# A three-helix minibinder against a DUF2732 family protein

The target was a DUF2732 family protein, possibly a single domain of it. Its site was mostly helical, running from Thr25 to Val48 and from Ser53 to Trp76, with alanines and aliphatic residues set among charged ones such as Lys29, Asp41 and Arg62.

Target sequence: MHMTRQDLPATKSGTDLLAMLTKATQEGKAAAADLCSTRLDKLATHAVNEGLSATEIVELIREEAAAICSKGGAAWQ

Starting binder, 91 residues: DNRFFRVIARFLLLLADELAEKVEFISEDEFGEVMIEVADEVFEKVVEEIIAASDDDDDDDDDDEVEDLIEVLGIVHRDLKRAFRIIAAKQ

Structure prediction before any mutation:
């Protein structure tokens, strides 16, 4: 599979690069927060629907933490 | 960047550890309120860990990253407490 370079406008020095890096960081931050919010809503819904005990809720929280660590965030894209 | 996910995972793991210690000593009716209280305590602990870790690093760019990590953690903390209130309301 060939990757073709997309034509880009001429890069201005300094300010444009900083703006692009800041935007990329903010997009990563927002994506992580949104994905985690979705997963927590599912956790709450599951706990209520199944009537989970305190111990079971603790284990769900551990499972979420483990999923984040084992996948390096890729599955949370 | 994986750093956002790593601080979220640290928060959740430490929260689970603290809650597991309390589950033997509290009733199921009280657990909802305990989850919220422990979430506040663990949030503060993880924030302190993030700040302490930046003090060990010689990279001057860490200050902006630290602020972003704490902001993400604060959003997760708010959403986690909302989830816990939903669970507690069904108790």
């Amino acid at each position: 599979m060939h990757m073709t370079r997309q034509d880009l406008p001429a890069t201005k020095s300094g300010t444009d690069l900083l703006a692009m890096l800041t935007k990329a960081t903010q997009e990563g931050k927002a994506a992580a927060a949104d994905l985690c919010s979705t997963r927590l809503d599912k956790l709450a819904t599951h706990a209520v629907n199944e009537g989970l005990s305190a111990t079971e809720i603790v284990e769900l929280i551990r499972e979420e933490a483990a999923a984040i660590c084992s996948k390096g965030g890729a599955a949370w894209q | 960047d994986n750093r956002f996910f790593r601080v979220i995972a640290r928060f959740l793991l430490l929260l689970a550890d603290e809650l597991a210690e309390k589950v033997e000593f509290i009733s199921e009716d009280e657990f909802g309120e305990v989850m919220i209280e422990v979430a506040d305590e663990v949030f503060e602990k993880v924030v302190e860990e993030i700040i302490a870790a930046s003090d060990d690093d010689d990279d001057d760019d860490d200050d902006d990253e630290v602020e972003d990590l704490i902001e993400v953690l604060g959003i997760v903390h708010r959403d986690l407490k909302r989830a816990f209130r939903i669970i507690a309301a069904k108790q």

All structures and binding effects here were model predictions, and experiments might show otherwise. Each variant was compared with its parent, the best design at that point. Below, residues belong to the binder unless labelled as the target's.

## Helix 1 along the target's Ile61 to Gly72

On this prediction, p.Leu13Phe with p.Ala20Glu would make binding about the same. Both helix 1 positions had only grazed the target. Phe13 now packed against target Arg62, Ala65 and Ala66. Glu20 formed a salt bridge with target Arg62 but lay near target Glu59, so attraction and repulsion may have cancelled. The parent stayed.

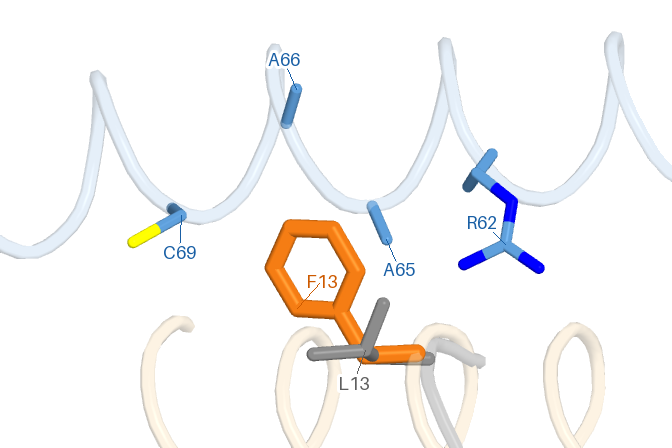
The p.Leu13Phe mutation near target Arg62, Ala65 and Ala66, with the old side chain gray, the new one orange and target residues blue. The close-ups each come from a single predicted structure, whose polar contacts are dashed; the text counts only contacts that most of the models share.

The modeled complex suggested that p.Leu12Trp, p.Ile86Leu and p.Ile87Lys together loosened binding greatly. Leu12 had rested on target Ile61 and Ala65, and Trp12 reached further, to target Leu40, Leu43 and Glu64. In helix 3, Leu86 made no lasting contact, while Lys87 gave up target Ala44 and Ala47 and hydrogen-bonded to the target's Leu52 backbone. Crowding by the indole or a charge on this nonpolar patch could have been responsible.

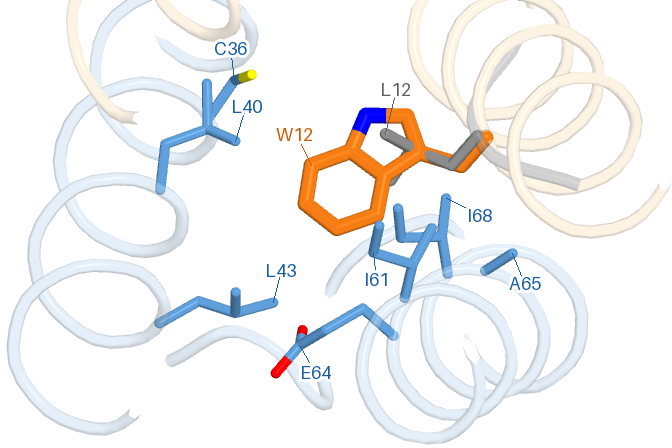
The p.Leu12Trp mutation among target Leu40, Leu43, Ile61, Glu64 and Ala65.

If p.Phe5Tyr and p.Asp61Gln were introduced, binding was predicted to improve. Tyr5 kept the phenylalanine's packing on target Ala32, Leu35 and Ile68, and exchanged target Gly73 for Lys71 and Gly72. Nearby, Ile8 and Ala9 picked up target Ile68 and Cys69, respectively. Position 61 had no steady contact in either form, making the tyrosine the likelier contributor, although it was not tested alone. This variant became the parent.

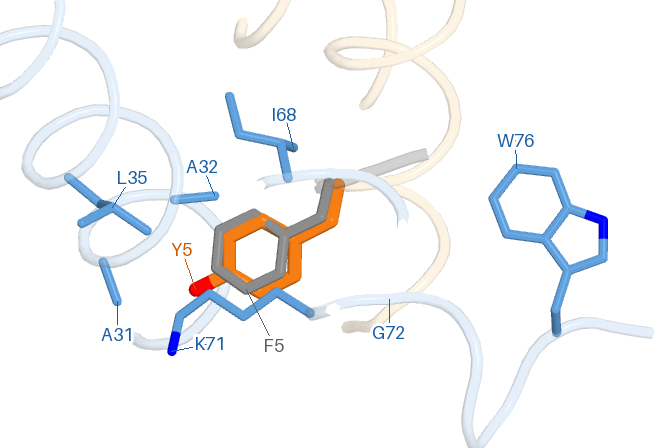
The p.Phe5Tyr mutation beside target Ala32, Leu35, Ile68, Lys71 and Gly72.

## The N-terminal end and the flanking helices

Following p.Ile8Val, p.Ile75Leu and p.Asp79Asn, predicted binding was reduced. Ile8 had spanned target Ala32, Cys36 and Ile68, but the shorter valine reached only Ile68. In helix 3, Leu75 left target Ala33, and Asn79 traded the hydrogen bond to target Ser37 for packing on target Cys36. Though chemically conservative, each mutation removed a contact.

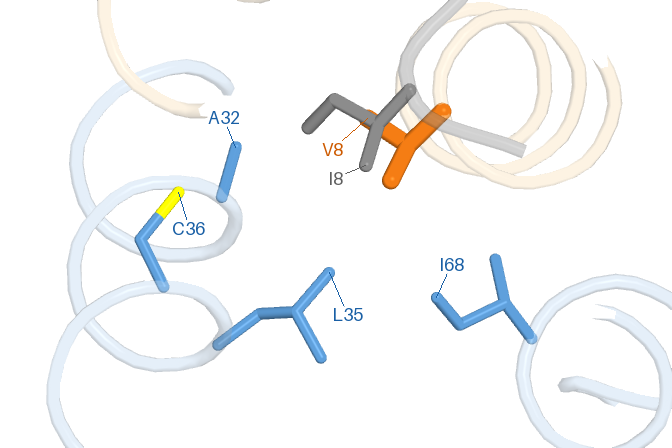
The p.Ile8Val mutation between target Ala32, Cys36 and Ile68.

The combination of p.Tyr5Glu, p.Leu13Trp and p.Asp17Tyr was worth a look, because it impaired modeled binding. Glu5 merely brushed target Ile68 where the ring had packed broadly, consistent with a carboxylate suiting that nonpolar surface poorly. Trp13 scarcely reached the target despite its bulk, and Tyr17 forfeited the salt bridge to target Arg62.

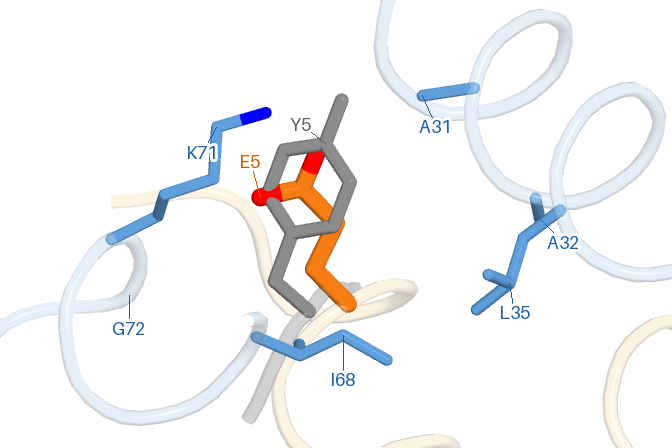
The p.Tyr5Glu mutation near target Ala32, Leu35 and Ile68.

Summed up in a word, the prediction for p.Phe4Glu, p.Phe31Met and p.Asp79Gln was "worse". Phe4 had lain over target Gly28 and Lys29, whereas Glu4 made only glancing contact and no salt bridge to the lysine. Met31 in helix 2 still packed on target Ala54. Gln79 stayed against target Ser37 without the hydrogen bond, so the changes at 4 and 79 were the more plausible causes.

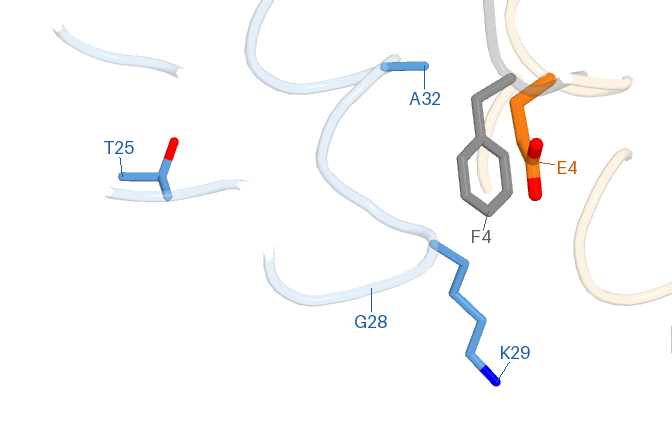
The p.Phe4Glu mutation facing target Gly28, Lys29 and Ala32.

On this prediction, p.Asn2Gln, p.Phe4Gly and p.Glu28Ala would make binding much weaker. Gln2 left target Gly72, and Gly4 had no side chain to cover target Gly28 and Lys29. In helix 2, Ala28 lost both packing and a hydrogen bond to the backbone of target Ala54. Both ends of the interface probably suffered, and a new salt bridge from Glu65 to target Lys29 did not compensate.

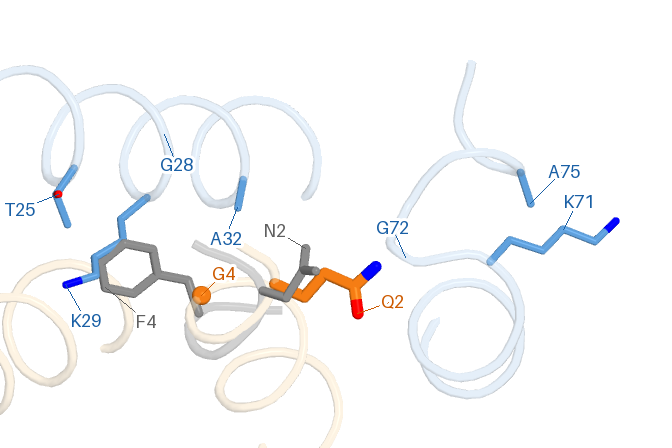
The p.Phe4Gly and p.Asn2Gln mutations near target Gly28, Lys29 and Gly72.

The modeled complex suggested that p.Asn2Asp with p.Leu15Ile left binding essentially unchanged. Asp2 no longer touched target Gly72, and Ile15 lost target Ile61, while Phe31 gained target Ile57. The original contacts at 2 and 15 seemed dispensable in this setting. The parent was retained.

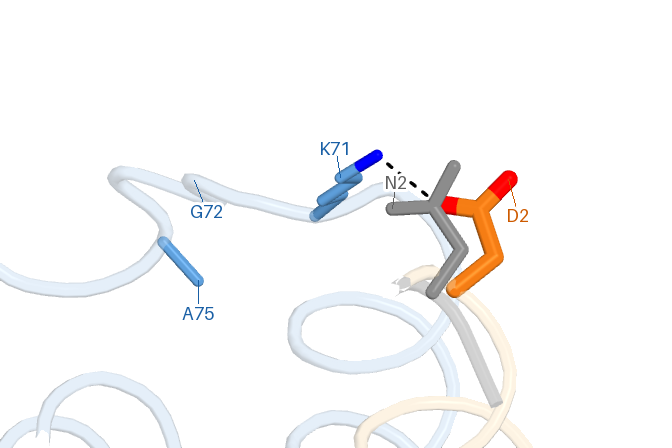
The p.Asn2Asp mutation near target Lys71, Gly72 and Ala75.

## Around the target's Ser37, Ile61 and Arg62

If p.Leu19Ile and p.Asp79Glu were introduced, binding was expected to weaken sharply. Ile19 packed on target Val58, which the leucine had only skimmed, but Leu15 lost target Ile61 and Glu28 lost its hydrogen bond to target Ala54. Glu79 kept the charge yet failed to hydrogen-bond to target Ser37, suggesting that side-chain length mattered there too.

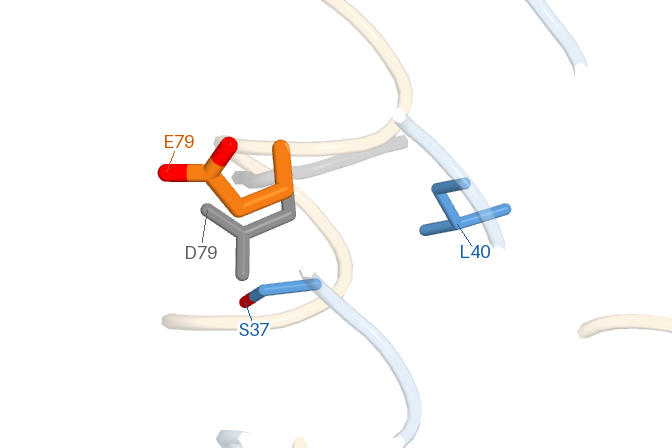
The p.Asp79Glu mutation beside target Ser37 and Leu40.

Following p.Leu12Val, p.Glu71Arg and p.Arg82Lys, computed binding was greatly reduced. Val12 held target Ile61 and Ala65 but no longer reached target Glu64. In helix 3, Arg71 put a positive charge where glutamate had paired with target Lys29, and that contact vanished. Lys82 did not preserve the arginine's salt bridge to target Asp41. Losing both ion pairs probably contributed.

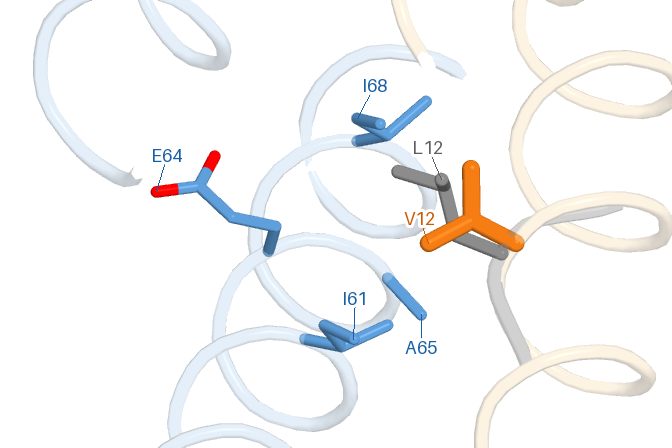
The p.Leu12Val mutation against target Ile61, Glu64 and Ala65.

The set p.Asn2Glu, p.Asp17Asn and p.Leu19Phe merited a look, because it severely impaired predicted binding. Glu2 hardly met target Gly72, and neutral Asn17 reduced the salt bridge with target Arg62 to a hydrogen bond. Phe19 packed on target Val58 and Ile61, but Glu28 again lost its hydrogen bond to target Ala54. As with Ile19, closer packing here may have disturbed helix 2.

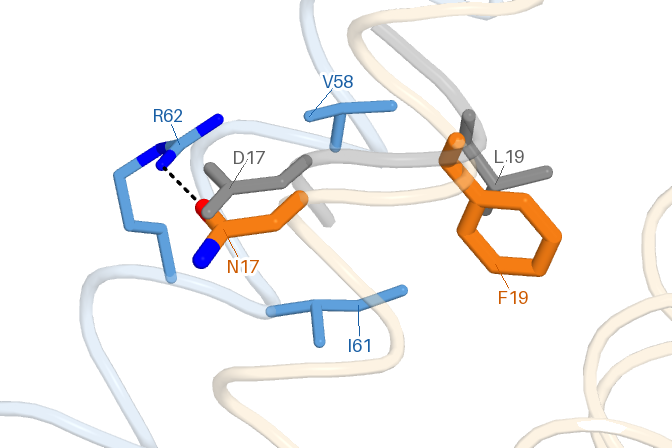
The p.Leu19Phe and p.Asp17Asn mutations beside target Val58, Ile61 and Arg62.

## Helix 3 along the target's Gln26 to Asp41

In a word, the prediction for p.Leu13Ala, p.Asp68Asn and p.Phe84Gly was "better". Asn68 replaced a salt bridge to target Lys29 with hydrogen bonds to target Gln26 and Lys29, as an amide can both donate and accept. Ala13 remained marginal, and Gly84 surrendered packing on target Ile61. Meanwhile Phe31 gained target Ile57 and Val58, and Glu28 gained target Ser53. Removing bulk may have let helix 2 settle closer, but no single mutation could be credited. All three entered the new parent.

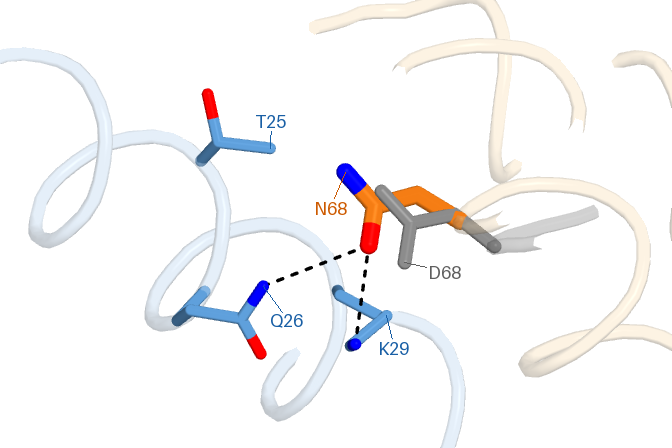
The p.Asp68Asn mutation beside target Thr25, Gln26 and Lys29.

On this prediction, p.Ile8Leu, p.Asp60Gly and p.Glu71His would make binding far weaker. Leu8 kept target Cys36 and Ile68 but missed Ala32, and position 60 still made no steady contact. His71 lost the salt bridge to target Lys29, and Asn68 also lost its hydrogen bond to that lysine. Together with Arg71, this suggested a preference for an acid at 71.

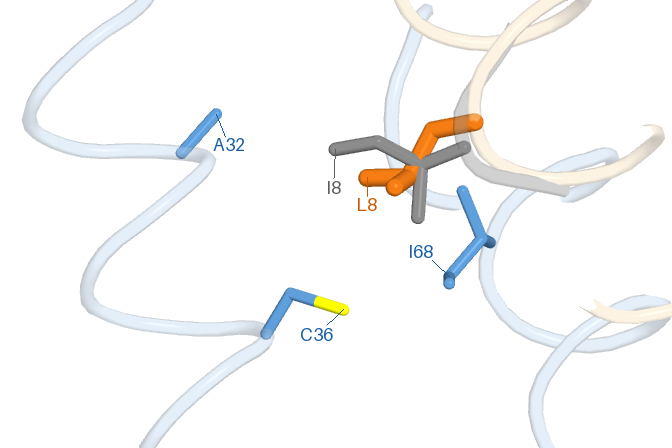
The p.Ile8Leu mutation between target Ala32, Cys36 and Ile68.

The modeled complex suggested that p.Asp79Glu with p.Arg82His loosened binding. Glu79 again lacked the hydrogen bond to target Ser37 and now sat close to the like charge of target Asp41. His82, shorter than arginine and mostly neutral, made no salt bridge to that aspartate. An attraction had apparently given way to a repulsion.

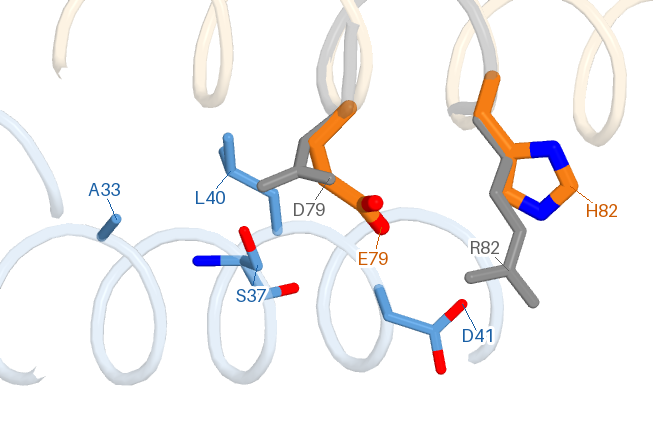
The p.Asp79Glu and p.Arg82His mutations near target Ser37 and Asp41.

If p.Ala13Leu, p.Asn68Leu and p.Val72Ala were introduced, binding was predicted to weaken substantially. The restored Leu13 packed on target Ala65, but nonpolar Leu68 could not hydrogen-bond to target Gln26 or Lys29. Ala72 fell short of that lysine, and Glu71 stopped packing on it too. Dismantling this cluster was the likeliest cause.

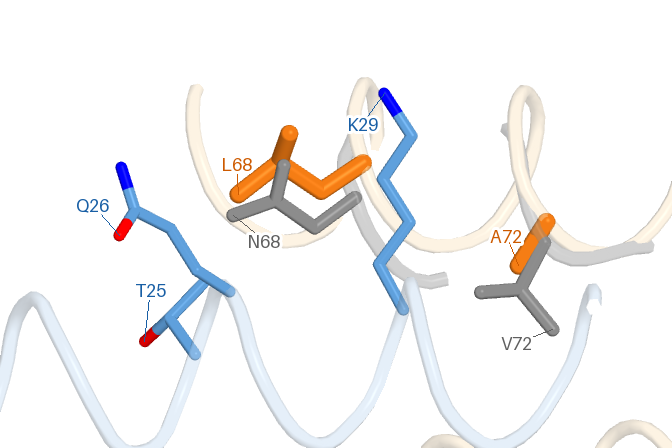
The p.Asn68Leu and p.Val72Ala mutations near target Thr25, Gln26 and Lys29.

## The packing faces of helices 1 and 2

Following p.Ile8Thr, p.Ala9Met and p.Asp17Glu, modeled binding was strongly reduced. The smaller, polar Thr8 retained only target Cys36, while Met9 added target Ala65 to the alanine's contacts with target Ile68 and Cys69. Glu17 lost the salt bridge to target Arg62 despite keeping its charge, suggesting that the pairing depended on aspartate's geometry.

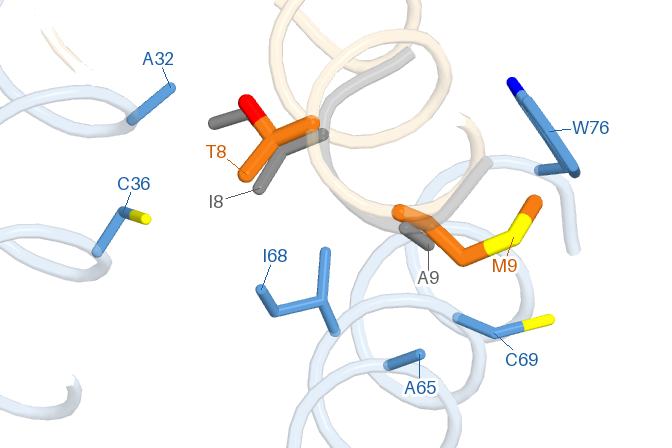
The p.Ala9Met and p.Ile8Thr mutations among target Cys36, Ala65, Ile68 and Cys69.

The pair p.Asn2His and p.Phe31Tyr was worth examining, because it impaired predicted binding. His2 still touched target Gly72 but lacked the hydrogen bond to its backbone. Tyr31 kept target Ala54 and Ile57 and lost Val58. Since Asp2 had been tolerated, a hydroxyl on this nonpolar patch was the more likely problem.

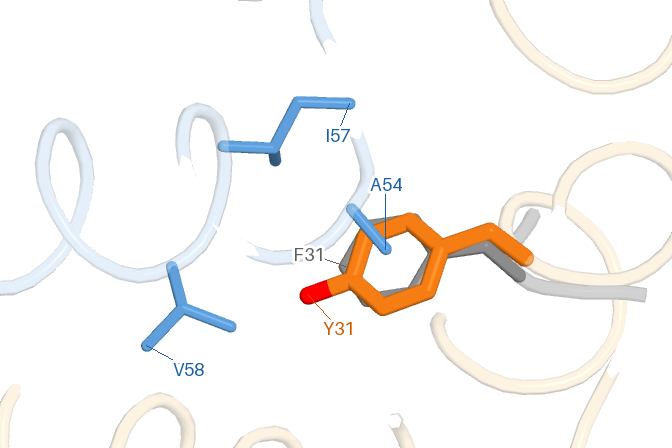
The p.Phe31Tyr mutation against target Ala54, Ile57 and Val58.

Put in one word, the prediction for p.Ala9Tyr with p.Met35Ile was "worse". Tyr9 gained target Ala65 and kept Cys69 but lost Ile68. In helix 2, branched Ile35 gave up methionine's packing on target Ile61 and only brushed target Ile57. Position 9 may have had little room, and position 35 may have needed the longer reach.

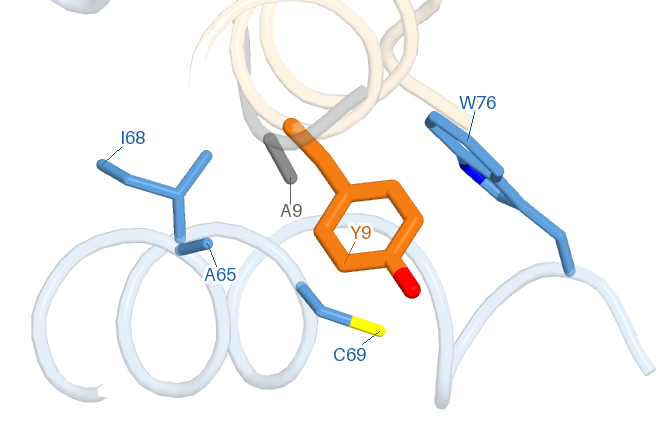
The p.Ala9Tyr mutation near target Ala65, Ile68 and Cys69.

## The interface as a whole

The best design carried p.Phe5Tyr, p.Leu13Ala, p.Asp61Gln, p.Asp68Asn and p.Phe84Gly. It was predicted to bind far better than the start, with a confidently modeled interface.

Final binder: DNRFYRVIARFLALLADELAEKVEFISEDEFGEVMIEVADEVFEKVVEEIIAASDDDDDDQDDDEVENLIEVLGIVHRDLKRAGRIIAAKQ

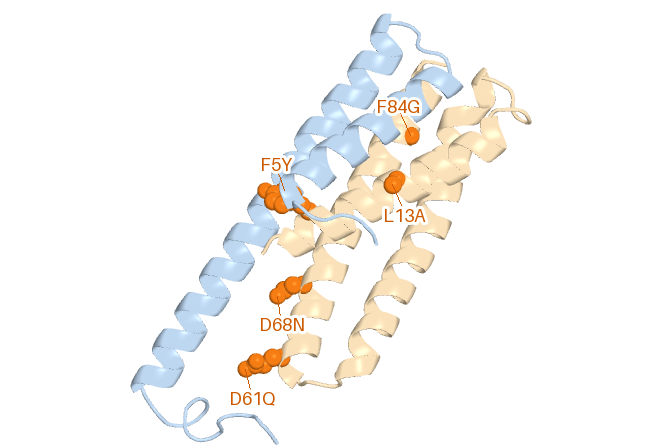
The final complex, with the target pale blue, the binder pale orange and side chains that differ from the start shown as orange spheres.

Mutations always came in groups, so preferences at single positions remained inferences. The predictions favored a nonpolar face on helix 1: aromatic rings at 4 and 5, isoleucine at 8 across target Ala32, Cys36 and Ile68, small alanine at 9, and leucine at 12 against target Glu64 and Ala65. On helix 2, they favored Phe31 and Met35 over the target's Ala54 to Ile61 patch, with Glu28 reaching the target backbone.

Around this core, they favored closely matched polar partners: Asp17 for target Arg62, Asn68 and Glu71 for target Gln26 and Lys29, Asp79 for target Ser37, and Arg82 for target Asp41. They disfavored variants that put acids in place of the helix 1 rings, resized positions 8, 9 or 12, altered Leu19, or changed the length or charge of those polar partners, even where the substitution looked conservative.